# Mutating a nanobody against cold shock-like protein CspA

The patch of cold shock-like protein CspA covered by this nanobody is a sheet of β-strands with exposed aromatic rings, bordered by charged loops. Such a surface offers flat, oily faces to lean against and polar groups for hydrogen bonds and salt bridges.

Target sequence: MDTGTVKWFNETKGFGFISPDNGGDDLFAHFSEIRGTGFKTLTDNQKVSYEVKRGPKGLQASNITPL

Starting nanobody (VHH, 126 residues): QVQLQESGGGLVAAGGSLRLSCAASGNSFGYYYMGWYRQAPGKERELVASIDTFDDTNYADSVKGRFTISRDNAKNTVYLAMASLKPEDTAVYYCAATNNLRNKARLRTPSGYSYWGQGTQVTVSS

Structure prediction before any mutation:
Amino acid sequence: MDTGTVKWFNETKGFGFISPDNGGDDLFAHFSEIRGTGFKTLTDNQKVSYEVKRGPKGLQASNITPL
Amino acid sequence: QVQLQESGGGLVAAGGSLRLSCAASGNSFGYYYMGWYRQAPGKERELVASIDTFDDTNYADSVKGRFTISRDNAKNTVYLAMASLKPEDTAVYYCAATNNLRNKARLRTPSGYSYWGQGTQVTVSS
Repeated sequence: MDTGTVKWFNETKGFGFISPDNGGDDLFAHFSEIRGTGFKTLTDNQKVSYEVKRGPKGLQASNITPL
Repeated sequence: QVQLQESGGGLVAAGGSLRLSCAASGNSFGYYYMGWYRQAPGKERELVASIDTFDDTNYADSVKGRFTISRDNAKNTVYLAMASLKPEDTAVYYCAATNNLRNKARLRTPSGYSYWGQGTQVTVSS
């Protein structure tokens, strides 16, 4: 489990990027990986925990949980 | 941080072809918005071609039908295939990238891109 901050998230397109707290490369975040109920979205500068998985175009965040 | 390295430039006769490559570092590169820019002496840097997160492409009118942008996500590389080259295509060509897609209007200008390569010279002789 890693932590980071949402760099930006586009609610209409359903994706954005997370800046890892440990200083690594920004990670792609898709709405389908957001944990929780209701409308799955993130906001700019929101703190999250996540796991890293390999997606179709490179590494991305998974199991994204608002903190 | 994403780092970009261009290659493939050189001297070519008018009517000839070149393929530029832009190798990128990073783990999420395939999700970035990418562009090729060029700058001729005494001119401002101008957009040549771009490819978005979903691989939709856009081209400057001056290069439509002659240039093709593409990417290979397995190699973290973006290409610019240039055909039917003209002397006016002579410039330093720059690869640029961003994952800050909030303001799409800025993606048509150099200020919208976060990462830049060092440039590769293309010279088209008449």

Residues are numbered sequentially along each chain, without an antibody numbering scheme. At the start, the nanobody's CDR1 loop lay against target F17, F28 and the stretch from K57 to Q60. CDR2 met target F15 and K57, while CDR3 reached target K7, W8, D26 and D44.

Every structure and effect described here came from computation, with no experimental measurement. Each step mutated the best design so far, called the parent, and only a predicted improvement replaced it.

## Step 1: N27E and D55R

With N27E and D55R, the nanobody was predicted to bind more weakly. Binder N27 had made backbone hydrogen bonds to target D25 and L59, and binder D55 a salt bridge to target K57. The variant could not be placed reliably, but repulsion is a plausible cause, since each mutation would put like charges near each other.

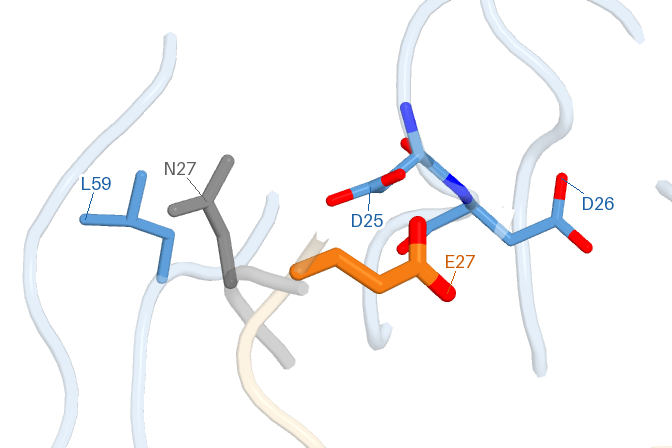
N27E overlaid on the parent's pose near target D25, D26 and L59, with the old side chain gray, the new one orange and target residues blue. Dashes in these pictures mark polar contacts in a single prediction; the text follows the consensus of the predictions, so the two can differ.

## Step 2: T53F, D55G and L101Y

T53F, D55G and L101Y left predicted affinity about the same. Binder F53 gained packing against target F15, F28 and K57, and binder Y101 reached target F17. However, target K57 lost its salt bridge to binder D55 and its contact with binder N73. Gains and losses may have cancelled, and the parent stayed.

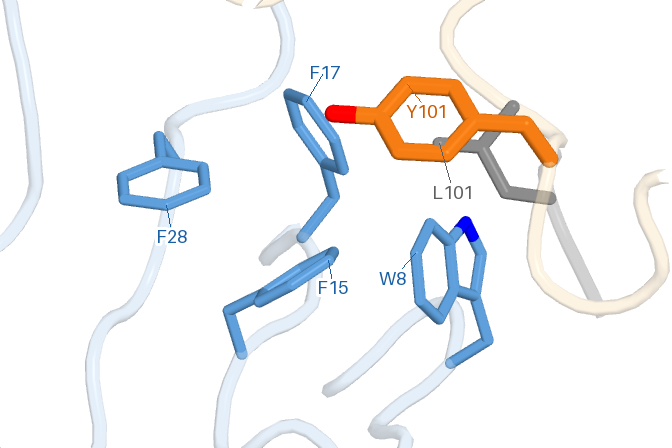
L101Y beside target W8, F15, F17 and F28.

## Step 3: N99S

N99S made no appreciable difference to predicted binding and was not kept. Serine preserved the asparagine's hydrogen bonds to target K7, W8 and D26 and packed against D26 as well. Binder V2 and Y32 also gained hydrogen bonds, so a busier interface did not by itself improve the prediction.

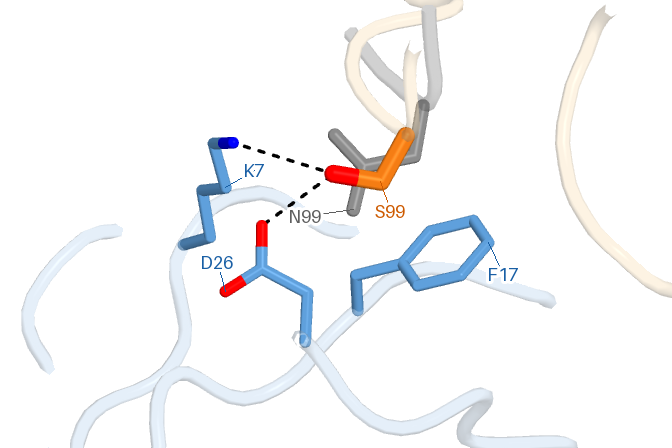
N99S with target K7, F17 and D26.

## Step 4: G30D and N99Y

G30D with N99Y was less likely to bind, by the model, and yielded no dependable structure. Binder G30 had bonded to target K57 through its backbone, while binder N99 sat among target K7, W8, F17 and D26. Larger side chains may have crowded either site.

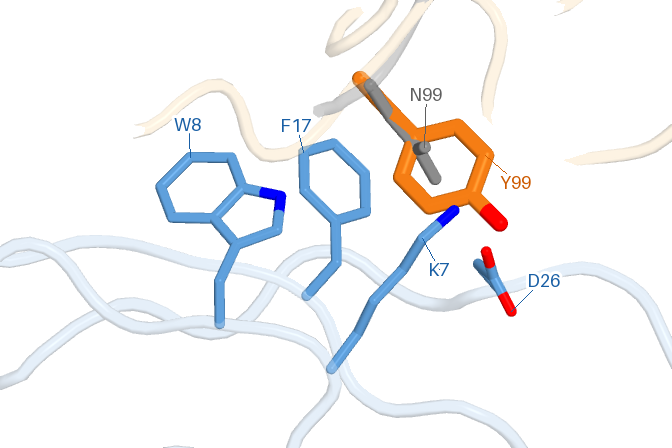
N99Y laid onto the parent's pose, with target K7, W8, F17 and D26.

## Step 5: Y31P and L101Y

Predicted affinity fell with Y31P and L101Y. Binder Y31 had packed against target F17, F28, K57 and G58 and hydrogen-bonded to K57 and Q60. The new pose was uncertain, but proline lacks both the aromatic ring and the hydroxyl. It is the likelier culprit, because L101Y, beside target W8 and F15, had been tolerated in step 2.

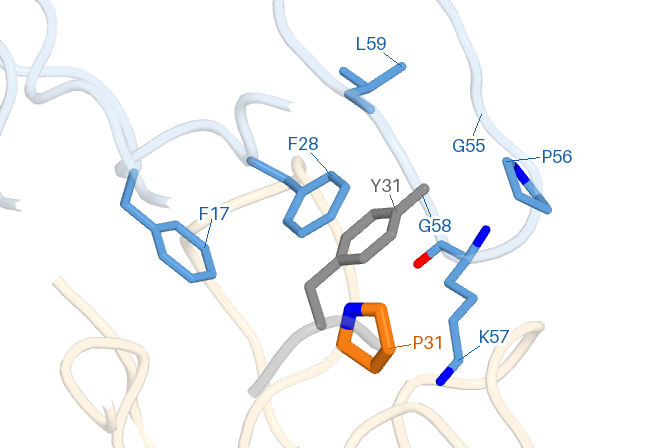
Y31P superimposed on the parent's pose, with target F17, F28 and G55 through L59.

## Step 6: G26H and G30Y

The G26H and G30Y variant was predicted to bind more weakly. Binder G26 had only grazed target D25, whereas the backbone of binder G30 held target K57. Glycine allows backbone shapes that other residues resist, so CDR1 may have been distorted, although no trustworthy pose was available to check this.

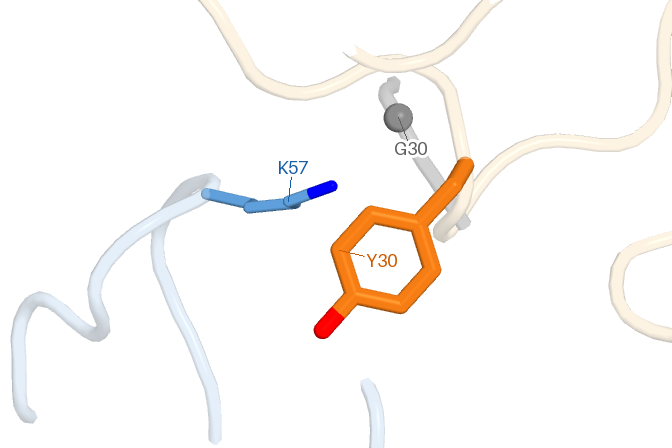
G30Y next to target K57.

## Step 7: L101Y and R102K

Predicted affinity rose with L101Y and R102K, and both entered the parent. Where leucine had touched target W8 and F15, tyrosine also covered F17, as suits a broad ring on an aromatic surface. Lysine retained the arginine's salt bridge to target D44, while adding packing on target W8 and a hydrogen bond to the F9 backbone. Either mutation, or both, could explain the gain.

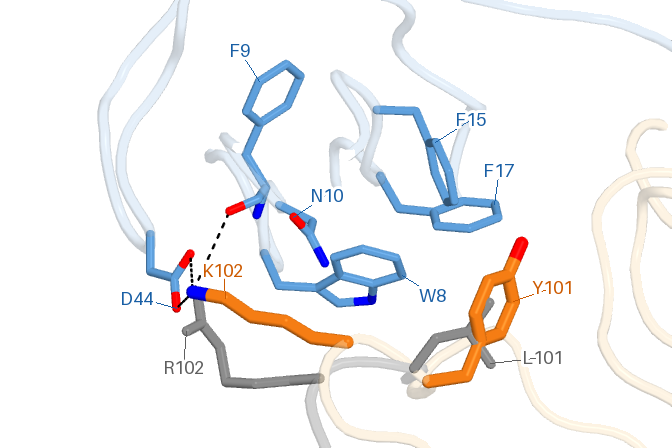
L101Y and R102K among target W8, F9, N10, F15, F17 and D44.

## Step 8: T53Y

The T53Y variant was predicted to bind more tightly and became the parent. Threonine had offered only hydrogen bonds to target K57. Tyrosine kept the backbone bond and packed against target F15, F28 and K57, while binder Y31 and Y32 gained contacts too. Covering exposed phenylalanines that threonine could not reach probably supplied the benefit.

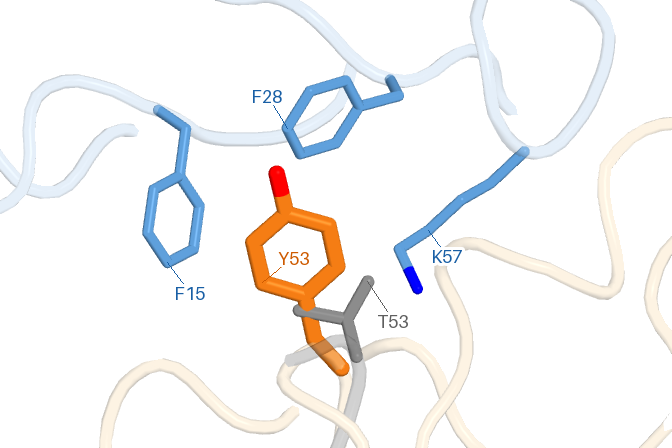
T53Y with target F15, F28 and K57.

## Step 9: Y31L and Y53W

Y31L and Y53W sharply lowered predicted affinity, leaving the pose unresolved. Both binder tyrosines had rested against target F28 and K57. Leucine cannot reproduce the side-chain hydrogen bonding of binder Y31, and tryptophan may have been too bulky at position 53, but their effects were not separated.

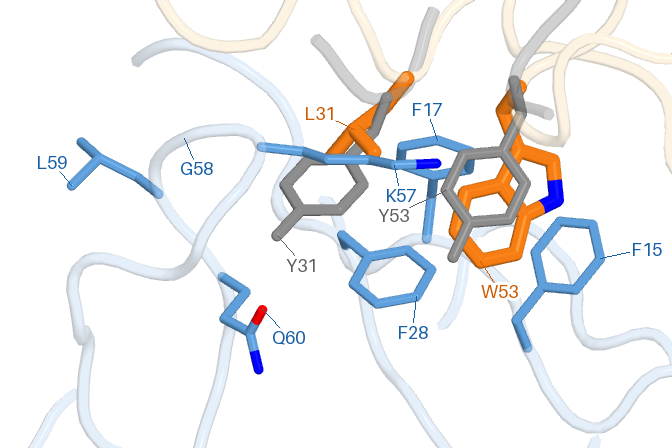
Y31L and Y53W with target F15, F17, F28 and K57 through Q60.

## Step 10: G26D

Predicted binding was essentially unchanged by G26D, so glycine stayed. The aspartate packed against target D25, which glycine had scarcely reached, but this brought two negative charges together. Binder S28 and N99 each lost a contact as well, perhaps offsetting the added packing.

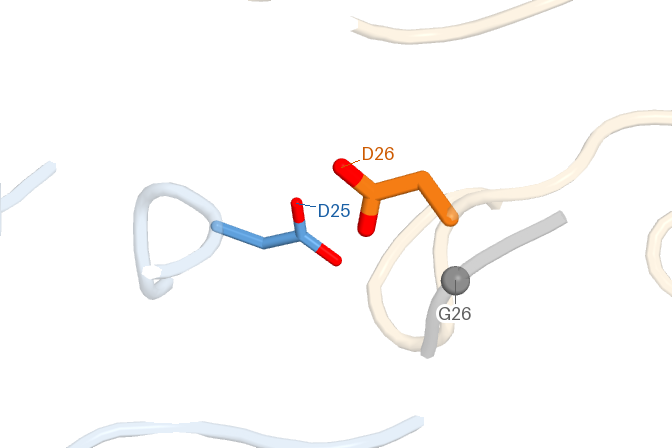
G26D beside target D25.

## Step 11: G30L

G30L made the nanobody less likely to bind, by the model. Leucine packed against target K57, which glycine only brushed in this parent, but binder R71 now lay close to that same positive charge. Repulsion or loop strain may have outweighed the new contact. Here, losing the glycine was costly without any accompanying mutation.

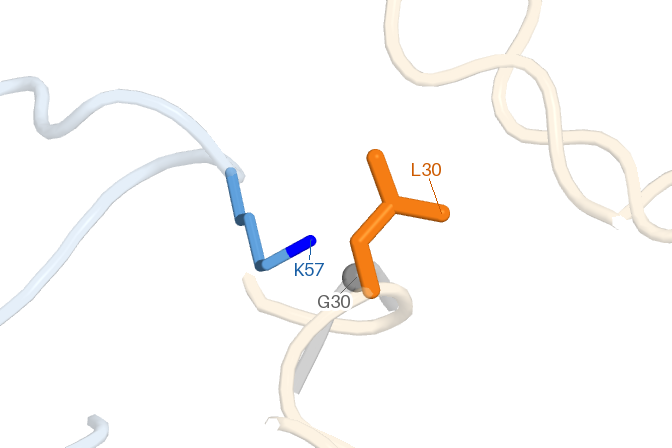
G30L beside target K57.

## Step 12: Y32H and N99L

Together, Y32H and N99L were predicted to weaken binding greatly. Histidine lost the tyrosine's contact with target F17. Leucine packed against target F17 and D26 but gave up the hydrogen bonds to K7 and D26, probably a poor trade beside charged groups. Binder Y31 also lost part of its hold on target K57 and Q60.

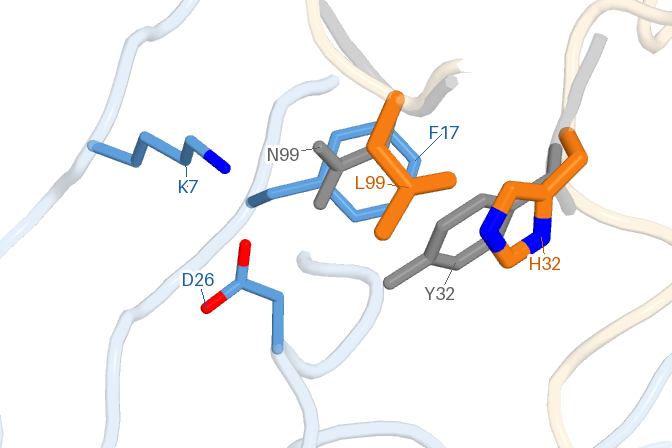
Y32H and N99L with target K7, F17 and D26.

## Step 13: Y53L and N99S

Y53L and N99S raised predicted affinity and were carried forward. Leucine still covered target F15 and F28, though it no longer packed against K57. As in step 3, serine kept its polar partners and settled against target D26, while binder V2 bonded to target D25 and binder Y32 to the target D26 backbone.

The gain came despite losses that included binder D55's salt bridge. Since N99S alone had been neutral in an earlier parent, the leucine, the pairing or the changed surroundings may have mattered.

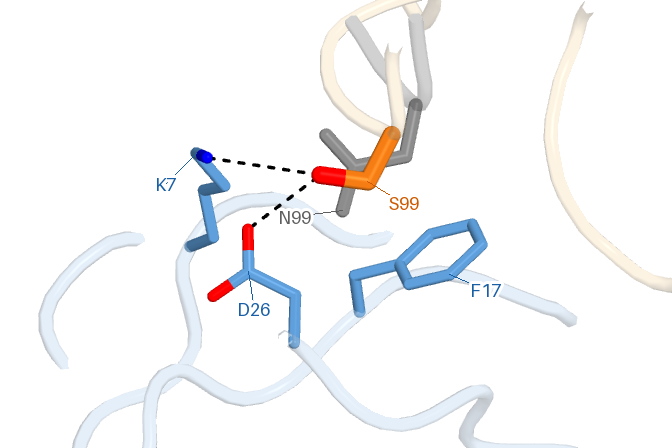
N99S near target K7, F17 and D26.

## Step 14: L53I and S99N

With L53I and S99N, the design was predicted to bind far more weakly. Isoleucine, which branches closer to the backbone, touched target F15 but missed F28. With asparagine back, the new hydrogen bonds from binder V2 and Y32 disappeared, as did Y32's packing on target F17. Side-chain shape seems to have mattered even though the chemistry hardly changed.

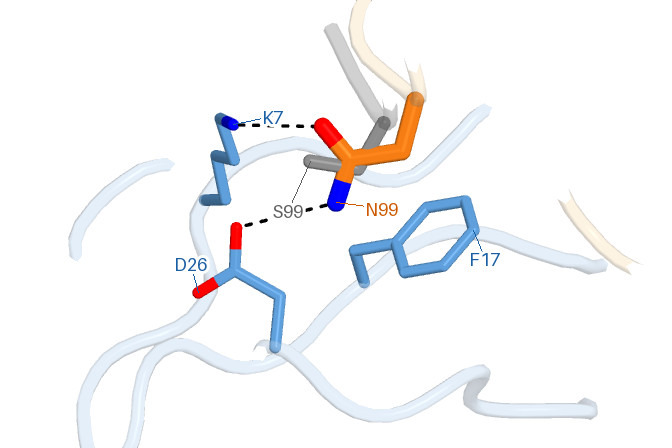
S99N near target K7, F17 and D26.

## Step 15: S28T, Y33V and N100D

The model rated the S28T, Y33V and N100D variant more likely to bind, making it the parent. Threonine lost the serine's hydrogen bond to the target L59 backbone, and binder position 33 had no stable contact before or after. Binder D100 still packed against target K7, now with a complementary charge that may have helped. Elsewhere, binder Y101 regained target F15 and binder G30 lost a backbone bond, so the contacts identify no clear cause.

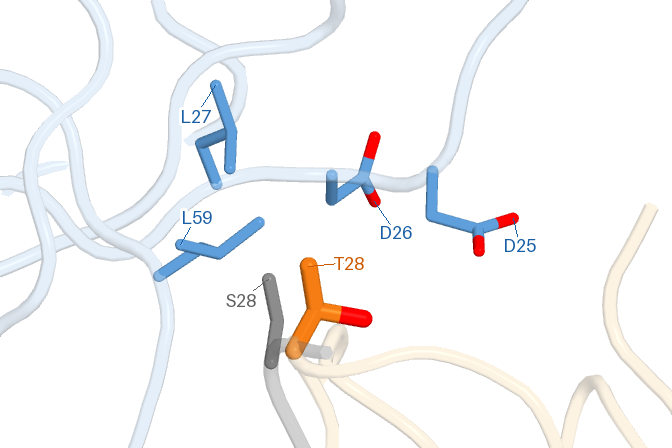
S28T with target D25, D26, L27 and L59.

## Step 16: G30Q and Y32N

Predicted affinity dropped steeply with G30Q and Y32N, and no convincing pose emerged. Binder Y32 had spanned target F17 and the D26 backbone, a reach asparagine probably cannot match. Glutamine also displaced the glycine beside target K57, where leucine had already fared poorly.

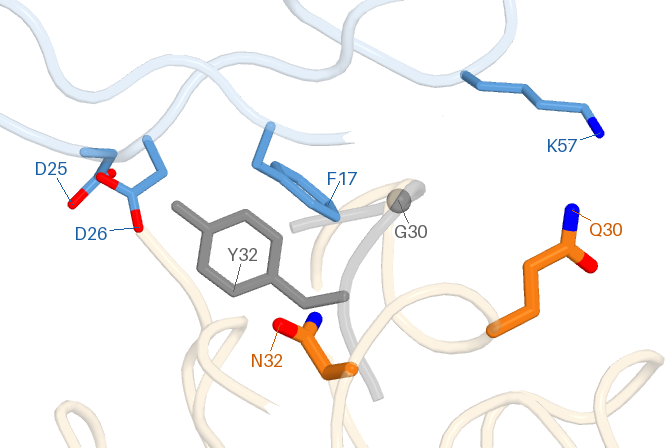
G30Q and Y32N with target F17, D25, D26 and K57.

## Step 17: N103D and Y113W

N103D and Y113W gave a design predicted to bind more tightly, and both were kept. Neither position made lasting contact with the target, before or after. Binder G30 recovered its backbone bond to target K57, which could reflect an indirect effect on loop shape, but direct contacts do not explain the result.

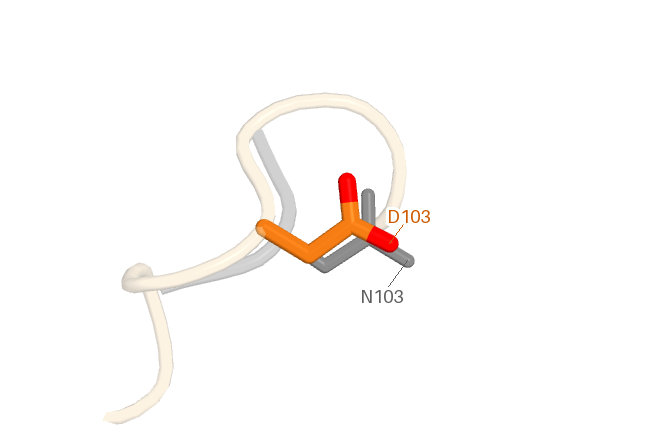
N103D, with no target residue near enough to draw.

## Step 18: Y32S and D100R

Y32S and D100R made binding much less likely, by the model. The variant's placement was uncertain, but the parent suggests two problems. Serine would remove the ring resting on target F17, and arginine would replace a negative charge with a positive one beside target K7.

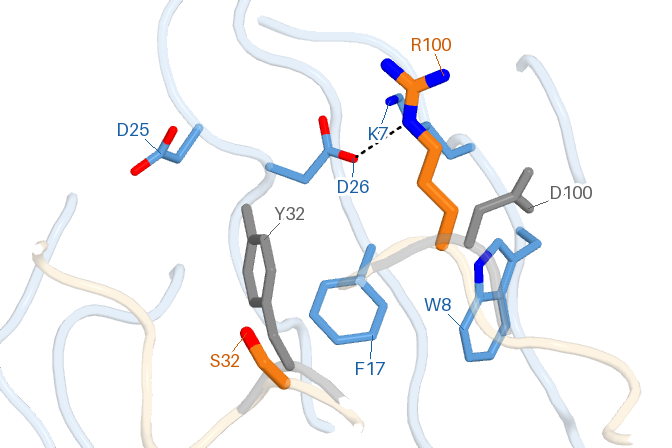
Y32S and D100R with target K7, W8, F17, D25 and D26.

## Step 19: T28K and S99R

Predicted affinity fell a long way with T28K and S99R. Binder T28 had only skimmed the target, whereas binder S99 fitted against target F17 and D26. Arginine could in principle pair with that aspartate, but was probably too large for the site. Without a reliable pose or separate tests, the lysine cannot be cleared either.

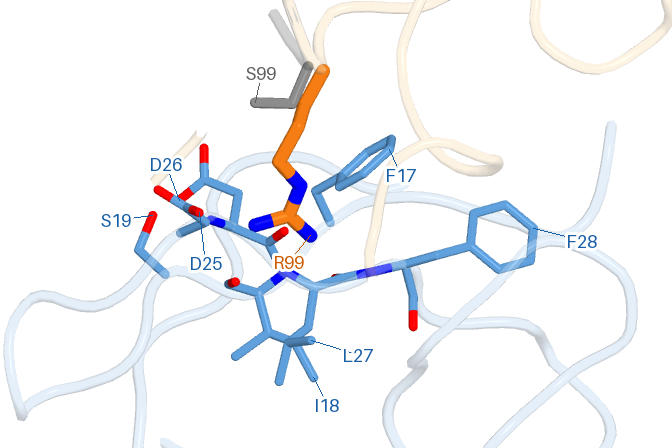
S99R laid onto the parent's pose, with target F17 through S19 and D25 through F28.

## The resulting design

The best design was the one from step 17. It carried S28T, Y33V, T53L, N99S, N100D, L101Y, R102K, N103D and Y113W, had a confidently modelled interface, and was predicted to bind far more tightly than the starting nanobody.

Final sequence: QVQLQESGGGLVAAGGSLRLSCAASGNTFGYYVMGWYRQAPGKERELVASIDLFDDTNYADSVKGRFTISRDNAKNTVYLAMASLKPEDTAVYYCAATSDYKDKARLRTPSGWSYWGQGTQVTVSS

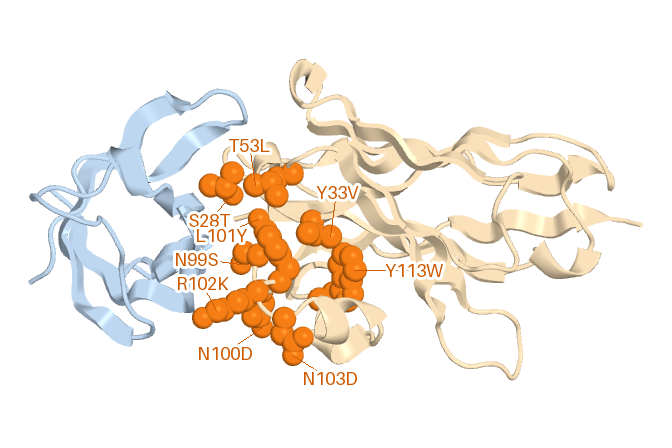
The whole final complex, with the target pale blue, the binder pale orange and side chains that differ from the start as orange spheres.

## What CspA wants from a binder

The predictions favor covering the target's aromatic face with well-fitted hydrophobic side chains. Binder Y31 and Y32 combined packing on target F17 with hydrogen bonds, and every variant replacing either did worse, though always alongside another mutation. At binder position 53, tyrosine or leucine spanned target F15 and F28, next to binder F54. Binder Y101 covered target W8, F15 and F17.

Around that core, the predictions favor a small polar residue at binder position 99, serine in the best design, to bond with target D26. They also favor glycine at binder position 30, which joined binder N27 in holding the target backbone at K57 and L59. Complementary charges appeared in the improved combinations, with binder K102 facing target D44 and binder D100 beside target K7.

The predictions argue against adding a side chain at binder position 30, putting bulky or oily residues at 99, removing the tyrosines at 31 and 32, or placing positive charges near target K7 and K57. Extra contacts alone were no guarantee of higher predicted affinity, especially when they came at the expense of existing polar pairings.